The target is a nucleoside-diphosphate sugar epimerase from Burkholderiales.

Target sequence: MNSTNARTFGAGSRRDVCRTQSATSTPEIESLDIPATILRPAYFMQNERMVQQVIQGYGVYPVPIGSAGVAMIDARDIADVAVAELLRRDRAPVPLPRATLELVGPERLTGASVVRIWSAALGREVTYGGDDVAAFEGQMASMAPSWLAYDMRLMMAGIQKFGMHGADGAADRLQAMLGRPLRKYTDFVKQAIAAS

Starting nanobody, numbered sequentially along the chain: QVQLQESGGGLVQPGGSLRLSCAASGLSIIGKISSWYRQAPGKERELVATTNILGDSAQYADSVKGRFTISRDNAKNTVSLQMNSLKPEDTAVYYCNLTRVVGPVATQYWGQGTQVTVSS

In silico complex, binder last:
Amino acid sequence: MNSTNARTFGAGSRRDVCRTQSATSTPEIESLDIPATILRPAYFMQNERMVQQVIQGYGVYPVPIGSAGVAMIDARDIADVAVAELLRRDRAPVPLPRATLELVGPERLTGASVVRIWSAALGREVTYGGDDVAAFEGQMASMAPSWLAYDMRLMMAGIQKFGMHGADGAADRLQAMLGRPLRKYTDFVKQAIAAS
Amino acid sequence: QVQLQESGGGLVQPGGSLRLSCAASGLSIIGKISSWYRQAPGKERELVATTNILGDSAQYADSVKGRFTISRDNAKNTVSLQMNSLKPEDTAVYYCNLTRVVGPVATQYWGQGTQVTVSS
């Protein structure tokens, strides 16, 4: 459950961004010649662990992601990109310009495509549970604060309407930075099943 | 309030047929997993037949394949089980189940059961 926007990554390489430093007028903040890279991650593959038991137990994929396409990213690839970018800036002979990276996975996943992947990995039928974001909010509210359940509904509605897949070439850029393919949802699903 | 009401059970001779019906109220069968379970005396409840949430694919216990057929009538909000070529080992209480899966939670709704007895 992450509805956060990453703003600035420092040497700590944490998701938690210190906003109070940017609010202070300390000399370190005002040395604006040292730009930062803003990481904008898509929906994490790891969020799927929340629903894995019902997928395996009932053959239903119950997240209302719709058909517009969401490029889910493996959190391990987020971490690898963050390290790569930190090292690139640390090794540069001069300060690099401010950058924004869209952290997207390699596949635009839909309700139809995720159920094909789960069905193949489990060897049995998995059916897409539909697009009802209000039902999703209601169920999430039973296990999370109501504001988070509402934020999840809004995110799903946005994914359904607009998708969440970044600009063309976003995934290719990440692969070039890492020197390897990004982790695929199929592999994530196989690993999740094996670990259960 | 959700209620599942089974009907159609009874006493039948081996080789006979019965049709069980499950009328749902307070919850639509559309978008739910529809299932029939049974429990013989001294045994655990076992899955007999189930549909996917679309109602267009069904799975059966090996012991009933070819003899039993699950079906749905969306307009009447009912789930049915046609049982043919009944055997004494089919004697059990039969339960209707609807399962609603949303997010990480599956909610099951059960009927009270209907007795099927296959005996000469």

Every structure here, and every verdict on whether a change helps, harms or preserves binding, comes from computation rather than measurement.

The binder's V105, in CDR3, rests against target Q139. Would the V105→Y variant be a stronger or a weaker candidate for binding? Far weaker, the prediction says. No reliable binding arrangement emerges, perhaps because the large ring cannot fit where valine does.

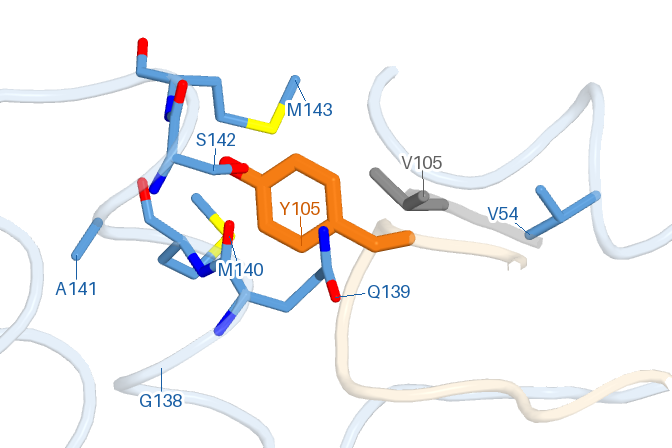
V105→Y on the parent's pose, with the old side chain gray, the new one orange and target residues, including Q139 and S142, blue. These views use one predicted model apiece and draw its polar contacts as dashes; a bond that most other predictions lack is treated as absent in the text.

The binder's P104 nestles among target M50, V51, M140 and M143. Does P104→E bring about stronger binding than that of the parent sequence? No, predicted binding weakens sharply. The variant cannot be placed with confidence, and burying a charge among these oily side chains is probably costly.

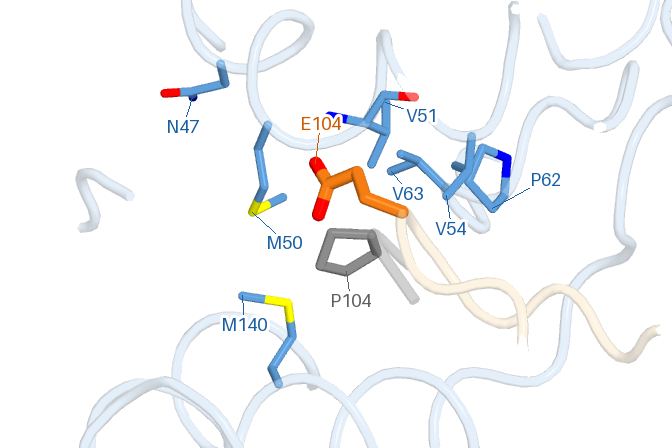
P104→E on the parent's pose, near target M50, V51 and M140.

The binder's V102 touches A135 and Q139 on a target helix. Would V102→F be expected to raise or lower binding? Lower it, and by a lot. The complex becomes uncertain, suggesting too little room for an aromatic ring.

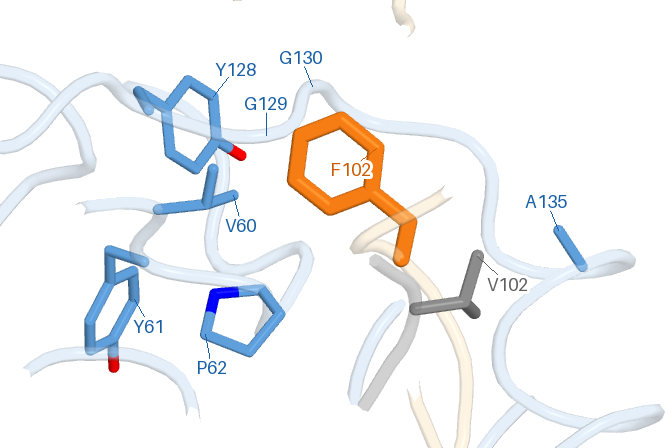
V102→F on the parent's pose, near target P62 and A135.

Is I53→L/V102→P a stronger or a weaker candidate, given that it replaces both that valine and the CDR2 isoleucine lying against target T127 and G129? Much weaker, as modelled, with no convincing fit. Proline may distort CDR3, but its effect cannot be separated from the leucine's.

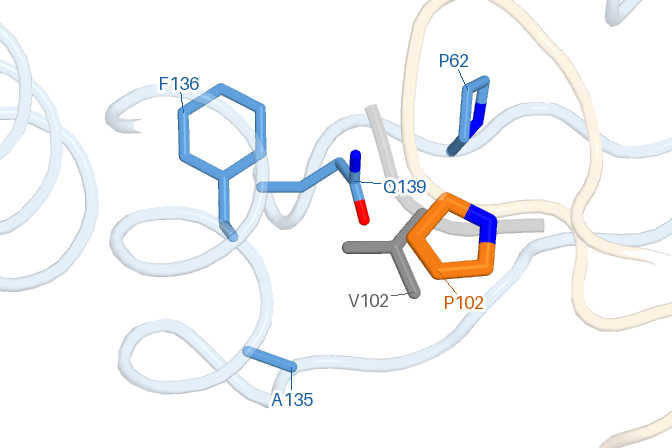
V102→P on the parent's pose, near target A135, F136 and Q139.

The binder's L54 leans on T127 in a target loop. Does L54→H strengthen binding? Yes, stronger binding is predicted, and this variant becomes the parent sequence. The histidine only grazes T127, while binder N52 gains contact with that threonine. A more polar residue may suit this polar edge and let CDR2 settle differently.

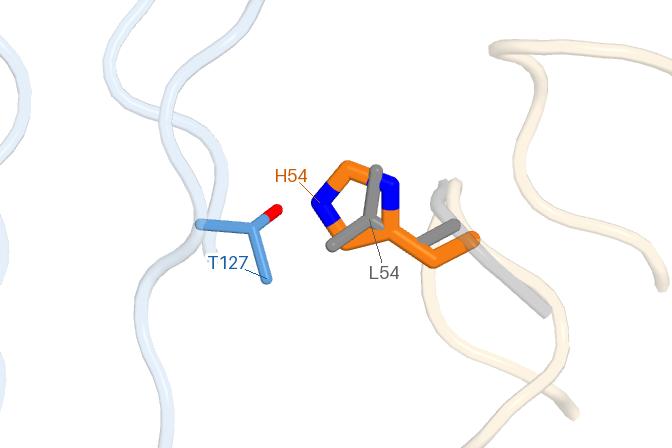
L54→H beside target T127.

Relative to this new parent, would V105→S, which shrinks the side chain against target Q139, raise or lower binding? Lower it, by the calculation. Serine keeps the contact and hydrogen-bonds to Q139, but binder P104 loses touch with target V51. The polar bond apparently fails to repay the lost hydrophobic packing.

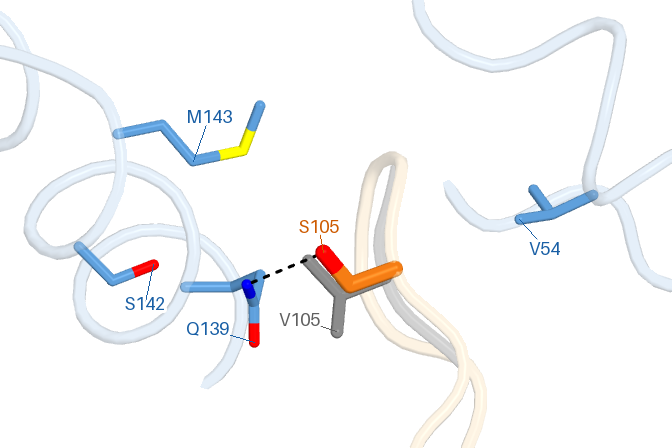
V105→S with target Q139, S142 and M143.

Would V105→H, replacing the same valine beside target Q139, make a stronger or a weaker candidate? Weaker, in the prediction. Histidine hydrogen-bonds to target S142 and the Q139 backbone, yet binder P104 again parts from target V51. A change can plausibly cost more next door than it gains locally.

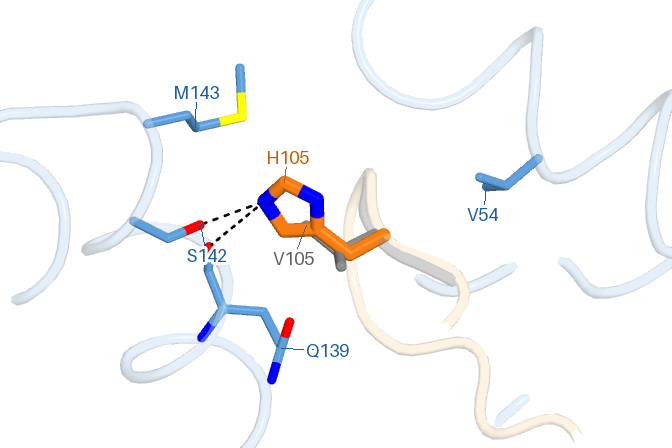
V105→H with target Q139 and S142.

The binder's I53 meets target T127, and its A106 meets target Y58. Does I53→S/A106→Y improve on the parent sequence? No, computed binding falls steeply, leaving no trustworthy structure. Lost packing at binder position 53, crowding at 106, or both could be responsible.

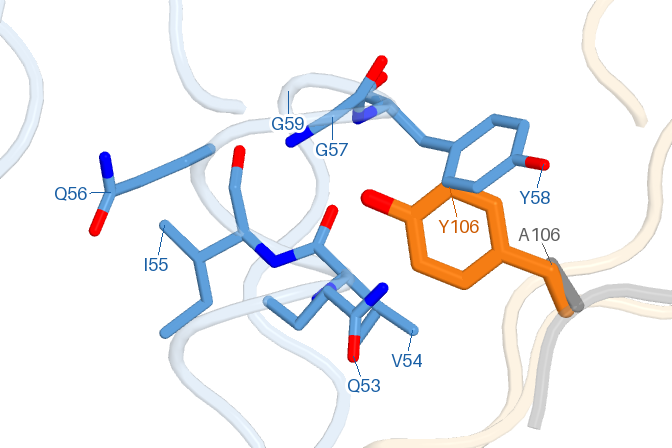
A106→Y on the parent's pose, near target V54 and Y58.

The binder's T99 also sits against target Y58. Should we expect T99→Q to raise or lower binding? The expectation is a large drop. With no dependable complex to inspect, we can only suspect that the longer, flexible glutamine fits poorly where a short, branched residue meets the ring.

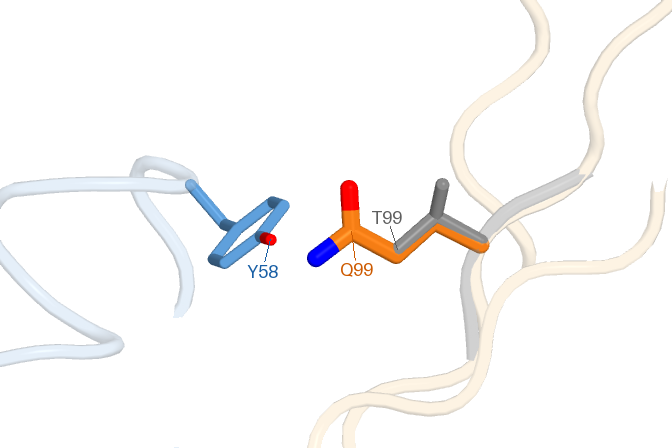
T99→Q on the parent's pose, beside target Y58.

The binder's G103 forms a backbone-to-backbone hydrogen bond with target P62, while its V105 touches target Q139. Would G103→Y/V105→I be a stronger or a weaker candidate? Far weaker, according to the modelling, which finds no settled placement. Glycine permits backbone shapes that other residues resist, so this particular loop may be strained, though neither change is tested alone.

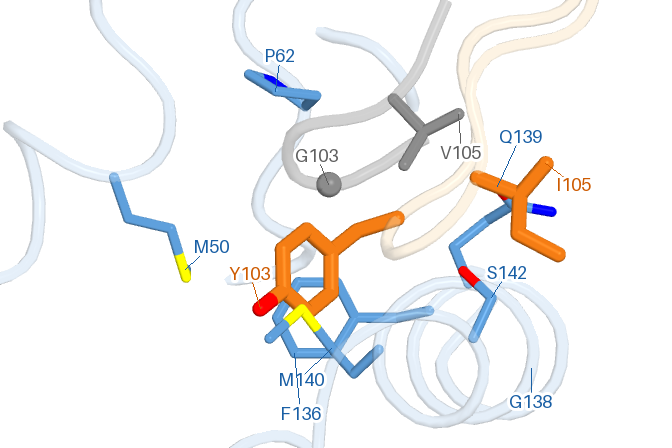
G103→Y/V105→I on the parent's pose, near target P62, F136 and Q139.

Between those two binder residues lies P104, at the hydrophobic patch around target M50 and M140. Does G103→Y/P104→A/V105→H bring about stronger binding? Yes, modelled binding strengthens, and all three changes enter the parent sequence. The binder's Y103 reaches target V51, V63, F136, Q139 and M140, while its A104 merely brushes target M50, V51 and V54, and its H105 lies against target Q139.

The backbone bond to target P62 is gone, but an aromatic ring now covers the patch. Both the tyrosine and the histidine appear in earlier variants that keep proline and fare poorly, so alanine may supply the room or flexibility the tyrosine needs. That is an inference, and the gain belongs to the combination.

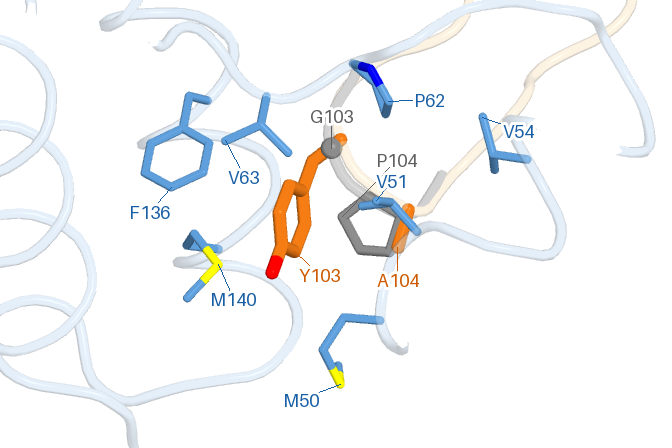
G103→Y/P104→A with target M50, V51, V63, F136 and M140.

The binder's D56 lies near target E125, another negative charge, and its A106 touches target Y58. Would D56→N/A106→V be expected to raise or lower binding? Raise it, most likely, and both changes are carried forward. Binder N56 makes no lasting target contact, and V106 rests on target Y58 as binder V101 leaves that ring. Relief of charge repulsion and a fuller hydrophobic contact are both plausible contributors.

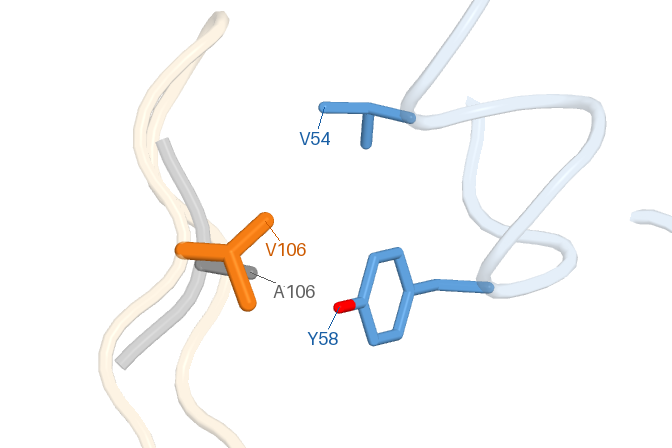
A106→V with target V54 and Y58.

Is T99→V, which swaps a hydroxyl for a methyl beside target Y58, a stronger or a weaker candidate? Neither; it is predicted to be about equivalent, so the parent sequence keeps threonine. Valine preserves the Y58 contact, although binder S57 loses its hydrogen bond to target E125. Set beside the glutamine result, this suggests that shape matters more here than the hydroxyl.

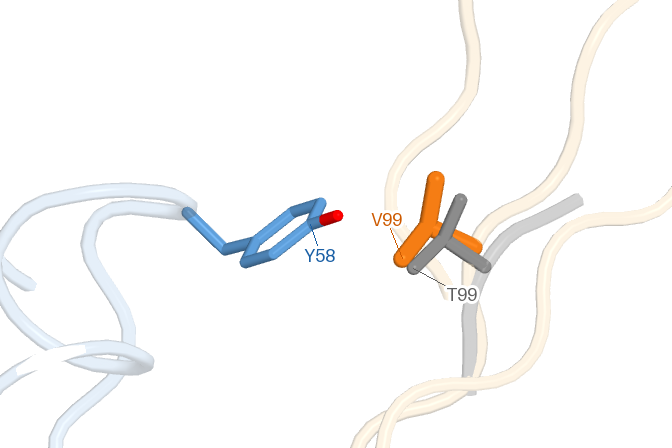
T99→V beside target Y58.

The binder's H54 now contacts target T127, its V101 target V60 and P62, and its H105 target Q139. Does H54→Y/V101→I/H105→T bind more strongly than the parent sequence? No, predicted binding weakens. Binder Y54 hydrogen-bonds to the backbone of target Y128, and binder T105 to target Q139. The isoleucine gains target V54 and Y58 but gives up P62. These mostly favorable-looking contacts do not explain the decline.

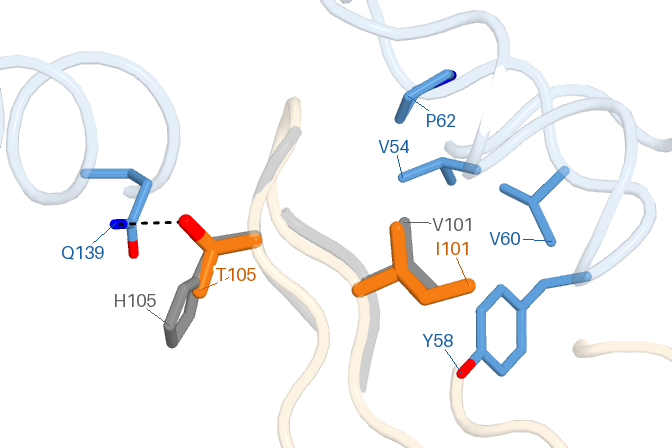
V101→I/H105→T with target V54, Y58, V60, P62 and Q139.

Would V102→L, lengthening the side chain against target A135 and Q139, raise or lower binding? Lower it, as computed, so valine stays. Leucine keeps Q139 but loses A135, suggesting that compact valine matches this helix surface better.

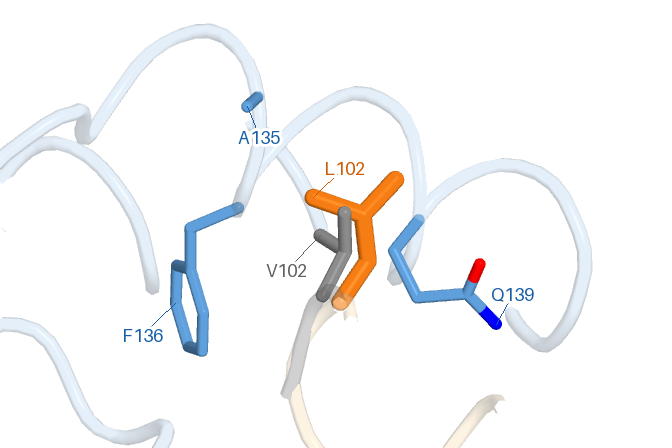
V102→L with target A135, F136 and Q139.

The best design overall carries L54→H/D56→N/G103→Y/P104→A/V105→H/A106→V. It is predicted to bind far better than the starting nanobody, through a confidently modelled interface.

Final sequence: QVQLQESGGGLVQPGGSLRLSCAASGLSIIGKISSWYRQAPGKERELVATTNIHGNSAQYADSVKGRFTISRDNAKNTVSLQMNSLKPEDTAVYYCNLTRVVYAHVTQYWGQGTQVTVSS

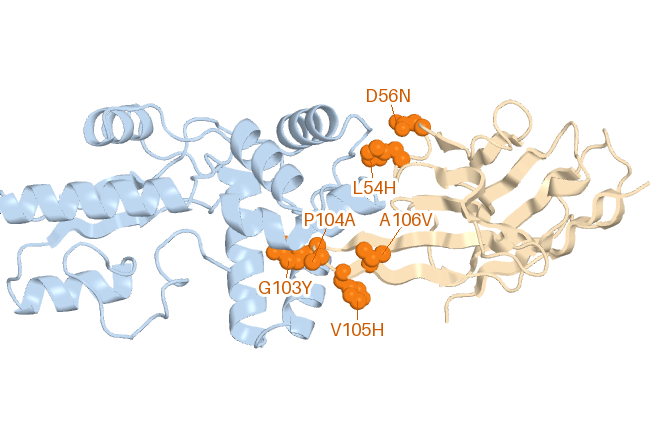
The whole final complex, with the target pale blue, the binder pale orange and side chains that differ from the start as orange spheres.

What, then, does this target want? The predictions favor a CDR3 that covers the hydrophobic patch of target M50, V51, V63, F136 and M140 with binder Y103, accompanied by a small A104 and by H105 against target Q139. Around that ring they favor compact, branched binder residues: V101 on target V60 and P62, V102 on target A135 and Q139, and V106 with threonine or valine at 99 on target Y58. Binder I33, never varied, adds packing on target Y58 and V60.

In CDR2, the favored surface is more polar. Binder N52 and S57 hydrogen-bond to target E125, binder I53 and H54 meet target G129 and T127 respectively, and binder position 56 is uncharged.

The predictions discourage a negative charge at binder position 104, longer or bulkier side chains at 99 and 102, and replacing V105 while P104 remains. They also favor judging neighboring changes together, since an added hydrogen bond is by itself no sign of a better design.